# Side-chain changes in a minibinder for a Roadblock/LC7 protein

The target is a Roadblock/LC7 domain-containing protein from Roseobacteraceae.

Target sequence: MTHDDLSRFRAGIGTCELLTLVDLSTGTVLMSDSDVHFGQERLDHLCDLARSVFTGDLAATGTAILAGPTGSRVFVQSPDDATEVLCGLFGPAADLGAACAAGAALFHRDRVA

Starting binder sequence: GRKFDDEELIFIFDPKTGIFYITFALKSELLVLPPAIKFTKKEALEELSEVLKEIMEDKEATEEQKENYKPAINQIKKWAESQ

Co-folded model of the target and the binder:
Amino acid sequence: MTHDDLSRFRAGIGTCELLTLVDLSTGTVLMSDSDVHFGQERLDHLCDLARSVFTGDLAATGTAILAGPTGSRVFVQSPDDATEVLCGLFGPAADLGAACAAGAALFHRDRVA
Amino acid sequence: GRKFDDEELIFIFDPKTGIFYITFALKSELLVLPPAIKFTKKEALEELSEVLKEIMEDKEATEEQKENYKPAINQIKKWAESQ
Repeated sequence: MTHDDLSRFRAGIGTCELLTLVDLSTGTVLMSDSDVHFGQERLDHLCDLARSVFTGDLAATGTAILAGPTGSRVFVQSPDDATEVLCGLFGPAADLGAACAAGAALFHRDRVA
Repeated sequence: GRKFDDEELIFIFDPKTGIFYITFALKSELLVLPPAIKFTKKEALEELSEVLKEIMEDKEATEEQKENYKPAINQIKKWAESQ
């Protein structure tokens, strides 16, 4: 997965304000893309959310959508590495289904490219 | 009842099991997820419809909140149907 992959995702999903790949085992951001600068504090909070969803008491796996009044967050776990999660921040009215599908497709691009 | 000023809808699909999870957690804190109820696809679609109804009928929810939650929940339902 490359930074260009993140850029293309965001171009295809026009309401994606930030797309980041995080490592749940270290709690760190591996890479990110956005039009507007996101400070480290905001990136760290997004990583903390991803860890809470997939490593918390729920012990969830797969895809998570957190829908709120000002927008949504989408978390897509890598099918091959449960510690890698693609995290997207979306404004209101985002096509969340397209976001989930495109997120899953990013992890499969290595098999095509 | 749910307080949508302080909470976010959490929706999870596990493709290995085909099971959906739906719950709410506080927006202002790191997620502290309660034990989630497991849903089949049909049950998840029904639950999402009930959640939307509760949001639209919540007297403490602003019009902006209703306008933002409605498309989000409808998009989640559409995605869930395709799984």

All structures and binding outcomes here are predicted by a model rather than measured.

## 1. F11V

F11V, in the binder's first strand, leaves computed binding about the same. Valine gives up the ring's packing against target I65 but preserves the backbone hydrogen bond to it, suggesting that strand pairing matters more here than side-chain size. The starting design remains the baseline.

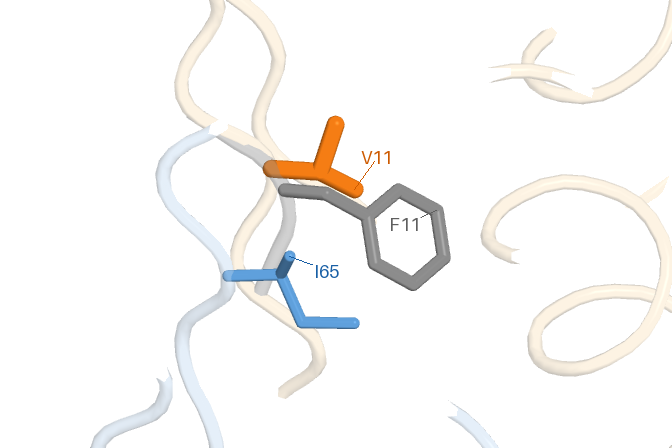
F11V beside target I65, with the old side chain gray, the new one orange and the target blue. These views use one predicted model apiece and draw its polar contacts as dashes; only those that persist from model to model count as bonds in the text.

## 2. W79F

With W79F, in the binder's second helix, computed binding holds steady, and the mutation is not kept. Phenylalanine lies against target T63, G97 and C100 just as tryptophan does, so a smaller aromatic ring seems sufficient for this patch.

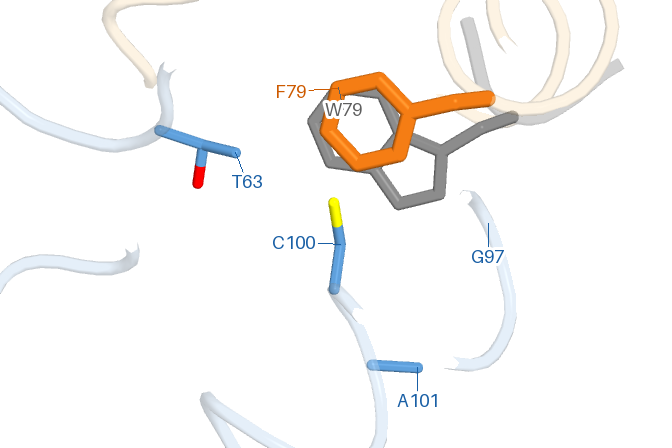
W79F with target T63, G97 and C100.

## 3. W79D

W79D sends computed binding far down. Aspartate makes a hydrogen bond to the backbone of target G97, but the packing on T63, G97 and C100 disappears. A short, charged group is costly to remove from water and probably cannot replace a broad nonpolar face. The baseline keeps W79.

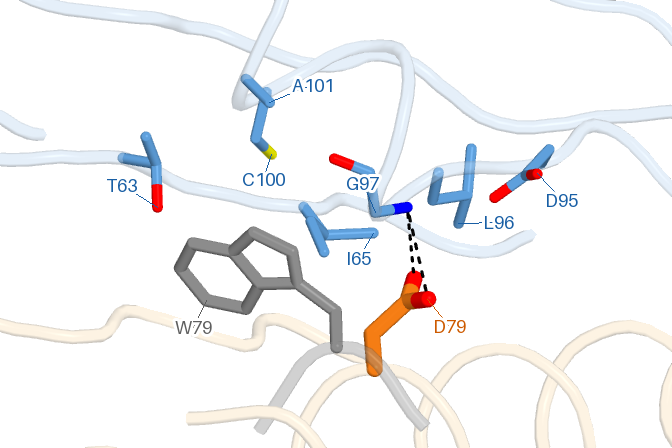
W79D among target T63, I65, L96, G97 and C100.

## 4. Y69F

Y69F, also in the second helix, makes little difference to computed binding. The ring still meets target G68 and P69, while both the packing on A67 and the hydrogen bond to its backbone vanish. The hydroxyl appears dispensable, though tyrosine stays.

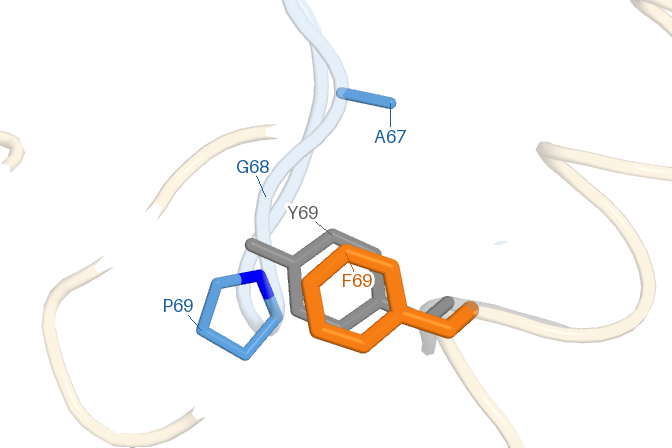
Y69F beside target A67, G68 and P69.

## 5. P71L

Computed binding goes up with P71L, which enters the baseline. Proline has no lasting contact with the target, whereas leucine reaches target A93. The position lies in the second helix, and proline lacks the amide hydrogen used in helical hydrogen bonds. The gain may therefore reflect a better helix as much as the added contact.

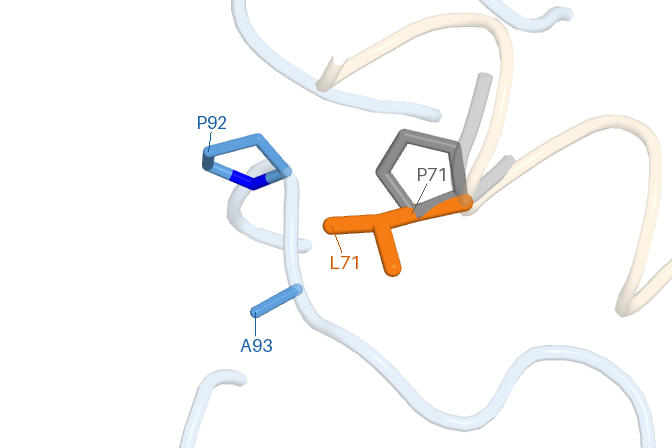
P71L with target P92 and A93.

## 6. F11V+I12W

F11V+I12W raises computed binding, and both first-strand mutations are carried forward. Binder V11 again keeps its backbone bond to target I65 without the packing. Where isoleucine touches only target A64, W12 spreads over V53, F54, L58, T61 and A64 and hydrogen-bonds to the V53 backbone. Meanwhile, binder D14 loses its hydrogen bond to target T61.

F11V alone was neutral on the earlier baseline, which points toward position 12 or the combination. An indole suits this largely nonpolar patch, but that does not establish its contacts as the cause.

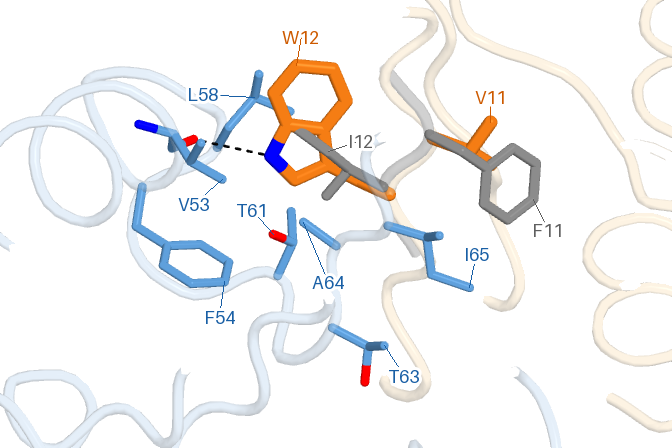
F11V+I12W with target V53, F54, L58, T61, A64 and I65.

## 7. I10L+Q75W

Computed binding goes down with I10L+Q75W, so the pair is dropped. On the first strand, leucine rests on target L66 as isoleucine does. On the second helix, W75 trades glutamine's hydrogen bond to the target L96 backbone for bonds to the A93 and A94 backbones, and lies along A94, D95 and L96.

Elsewhere, binder W12 loses its bond to target V53, and both W12 and D14 lose contact with target T61. The bulky ring may shift the binder, although neither mutation is tested alone.

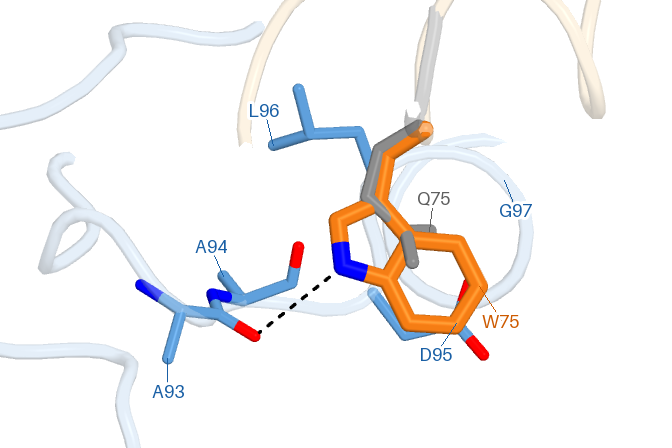
Q75W with target A93, A94, D95 and L96.

## 8. D5L

D5L leaves computed binding level and is not adopted. Either residue in this binder loop only grazes target P69, so the added hydrophobic surface presumably finds little to cover.

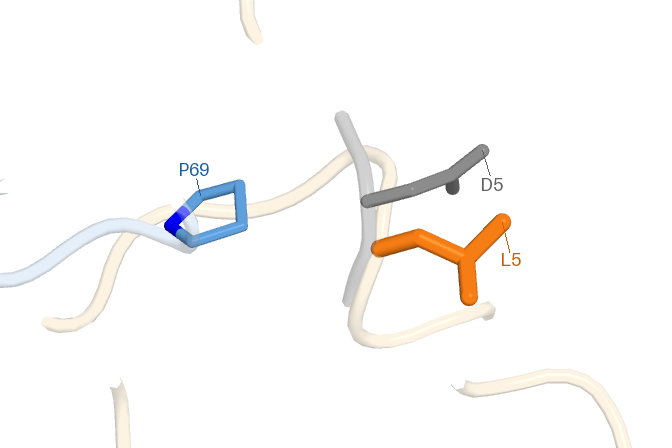
D5L near target P69.

## 9. Y69W+W79F

Y69W+W79F, both in the second helix, brings computed binding down. W69 adds target A67 to the contacts with G68 and P69, while F79 retains target I65, G97 and C100 but loses T63. Binder L71 also comes away from target P92. Since W79F was tolerated earlier, the larger ring at 69 is a suspect, but the combination could be responsible. Neither is kept.

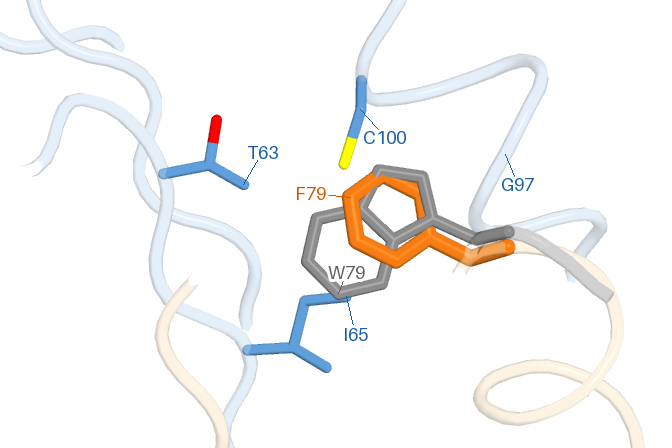
W79F with target T63, I65, G97 and C100.

## 10. L9F+I76S

With L9F+I76S, computed binding falls, and the baseline stands. F9, in the first strand, preserves the backbone bond to target A67 and adds packing there. In the second helix, serine only skims target I65 and L96, whereas isoleucine sits against I65. Losing that nonpolar contact is a plausible cause, though the two effects cannot be separated.

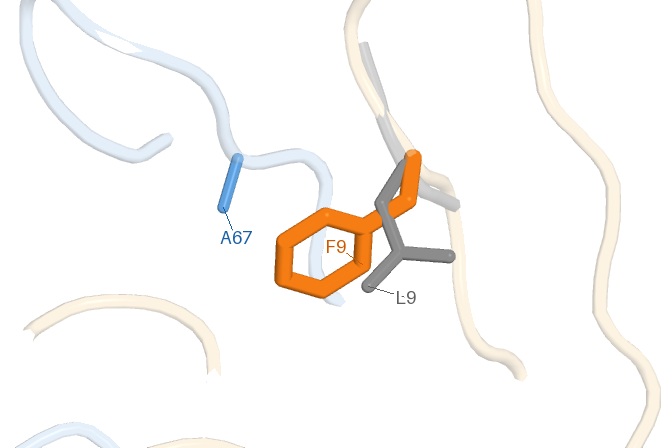
L9F beside target A67.

## 11. W12A

Computed binding hardly moves with W12A. Alanine still touches target L58, T61 and A64, but gives up V53 and F54, including the hydrogen bond. The indole's extra reach thus appears unnecessary, and contacts alone do not explain the gain in variant 6. W12 stays in the baseline.

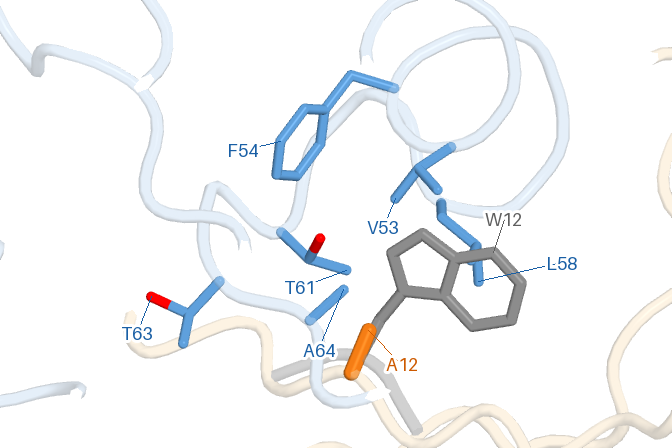
W12A with target V53, F54, L58, T61 and A64.

## 12. E7G

E7G, in the first strand, takes computed binding up and joins the baseline. Glutamate only brushes target A67, G68 and P69, and glycine is similarly marginal to G68 and P69. These contacts offer no explanation, although added backbone freedom or removal of a charge might contribute.

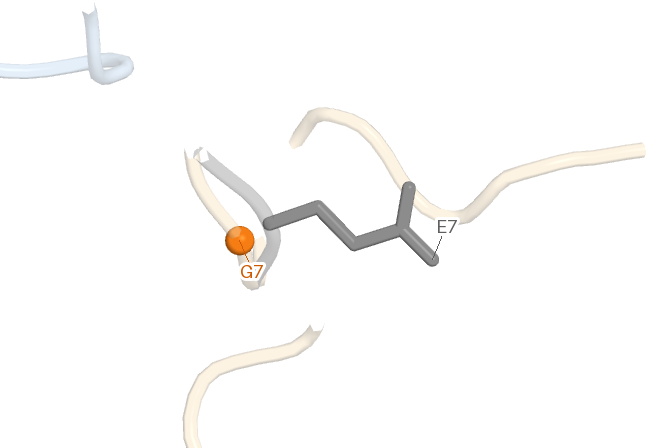
E7G, with no target residue near enough to draw.

## 13. L30S

L30S has no clear effect on computed binding and is set aside. This binder loop position loses its packing on target L49 and its backbone hydrogen bond to S52. Binder L33 now settles against target S52, so the loop may compensate by rearranging.

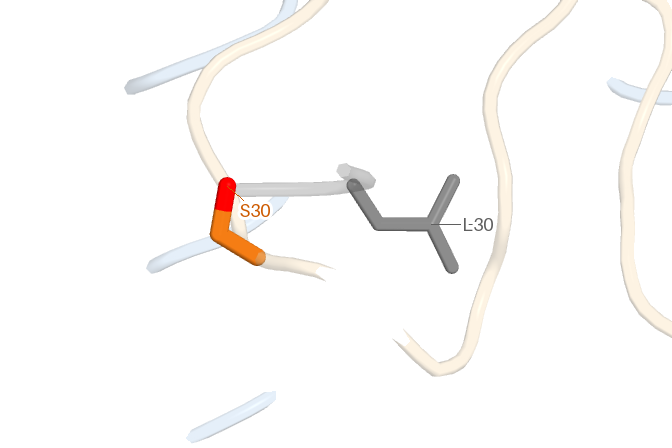
L30S, with the old binder overlaid on the new pose and no target residue near enough to draw.

## 14. Q75R

After Q75R, computed binding is essentially unchanged. Arginine maintains the contact with target L96 and adds packing and a salt bridge with D95. The attraction may only repay the cost of taking water from the charges. Glutamine is retained.

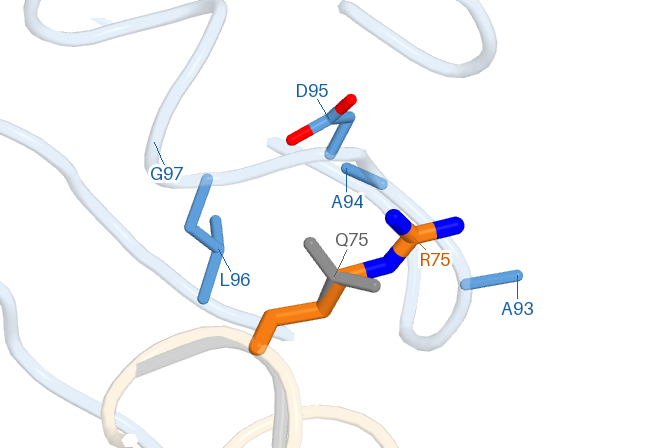
Q75R with target A94, D95 and L96.

## 15. L71K

L71K keeps computed binding where it is, and leucine stays. Both side chains rest on target P92, lysine presumably through its hydrocarbon stem. Both also suit helices, which fits the idea that replacing proline is what helps here.

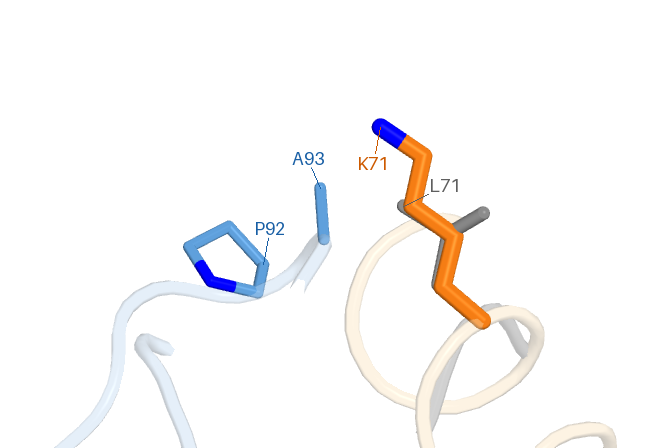
L71K beside target P92 and A93.

## 16. E8Y

Computed binding stays level with E8Y, which is not kept. This first-strand position exchanges a salt bridge with target R73 for a hydrogen bond and packing, holding on to L66 and G68 but not A67. The gains and losses may roughly cancel.

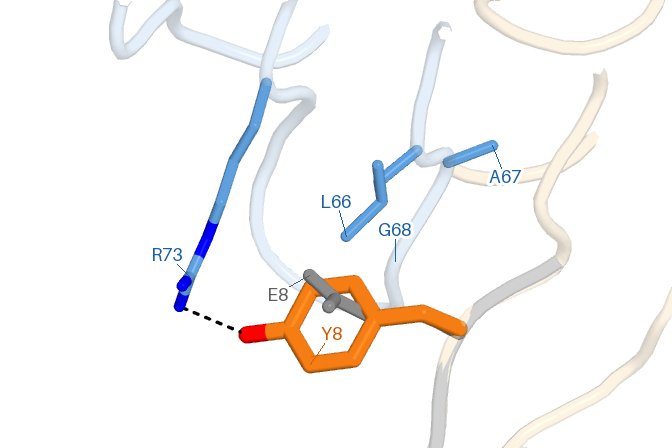
E8Y with target L66, A67, G68 and R73.

## 17. E8W+V32H

E8W+V32H produces no appreciable shift in computed binding, and neither is carried forward. W8 loses the salt bridge but extends its packing from target L66, A67 and G68 to G71 and R73. Binder loop position 32 scarcely reaches target S52 with either side chain. Again, the charge pair looks replaceable.

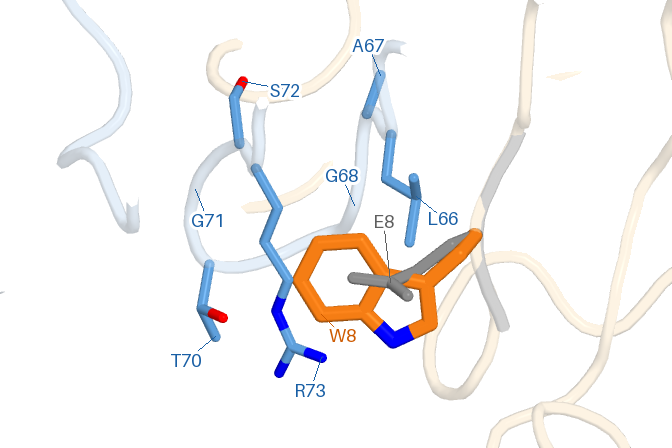
E8W with target L66, A67, G68, G71 and R73.

## 18. K16M

K16M leaves computed binding much as before, so lysine remains. In this binder loop, lysine makes only glancing contact with target A60 and methionine makes none that persists, suggesting a peripheral position.

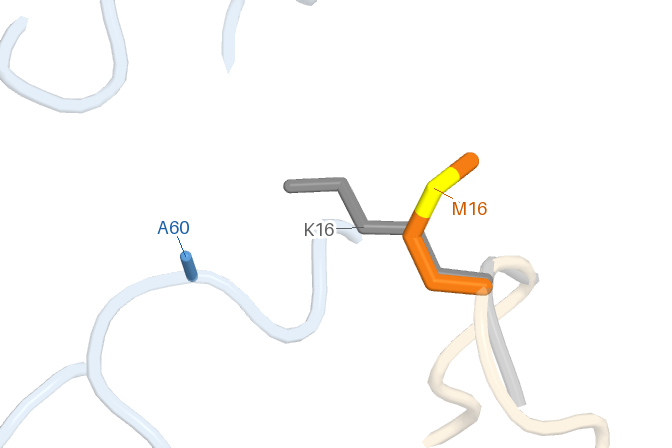
K16M near target A60.

## The final design and what the target favors

The best design is variant 12, which carries E7G+F11V+I12W+P71L. Its computed binding is far above that of the starting design.

Final binder sequence: GRKFDDGELIVWFDPKTGIFYITFALKSELLVLPPAIKFTKKEALEELSEVLKEIMEDKEATEEQKENYKLAINQIKKWAESQ

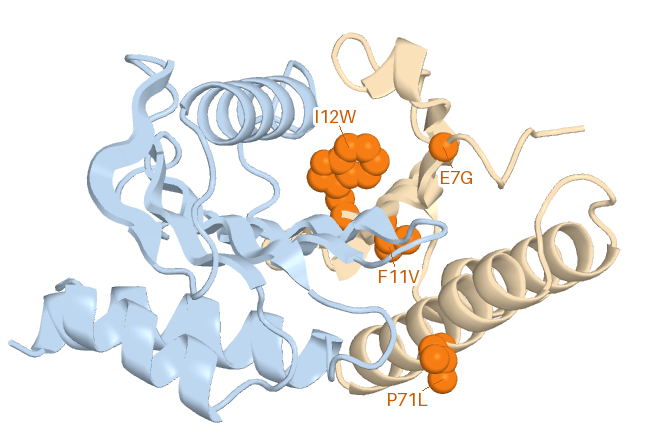
The final complex, with the target pale blue, the binder pale orange and side chains that differ from the start as orange spheres.

The predictions favor a binder strand whose positions 9, 11 and 13 pair with the backbone of target A67, I65 and T63. Along it, valine suffices at 11, and either tryptophan or alanine serves at 12, facing target L58, T61 and A64. Glycine is preferred to glutamate at 7, while position 8 accepts glutamate or an aromatic residue beside target R73.

In the binder's second helix, they favor an aromatic ring at 79 against target G97 and C100, tyrosine or phenylalanine at 69 against G68 and P69, and probably a nonpolar side chain at 76 against I65. Position 71 does well with a helix-forming residue such as leucine or lysine.

The predictions argue against aspartate at binder position 79 and proline at 71. Tryptophan at 69 or 75 and serine at 76 warrant caution, although each appears only in a paired mutation. Changes at loop positions 5, 16, 30 and 32 make little difference, and an extra contact or salt bridge does not by itself ensure higher computed binding.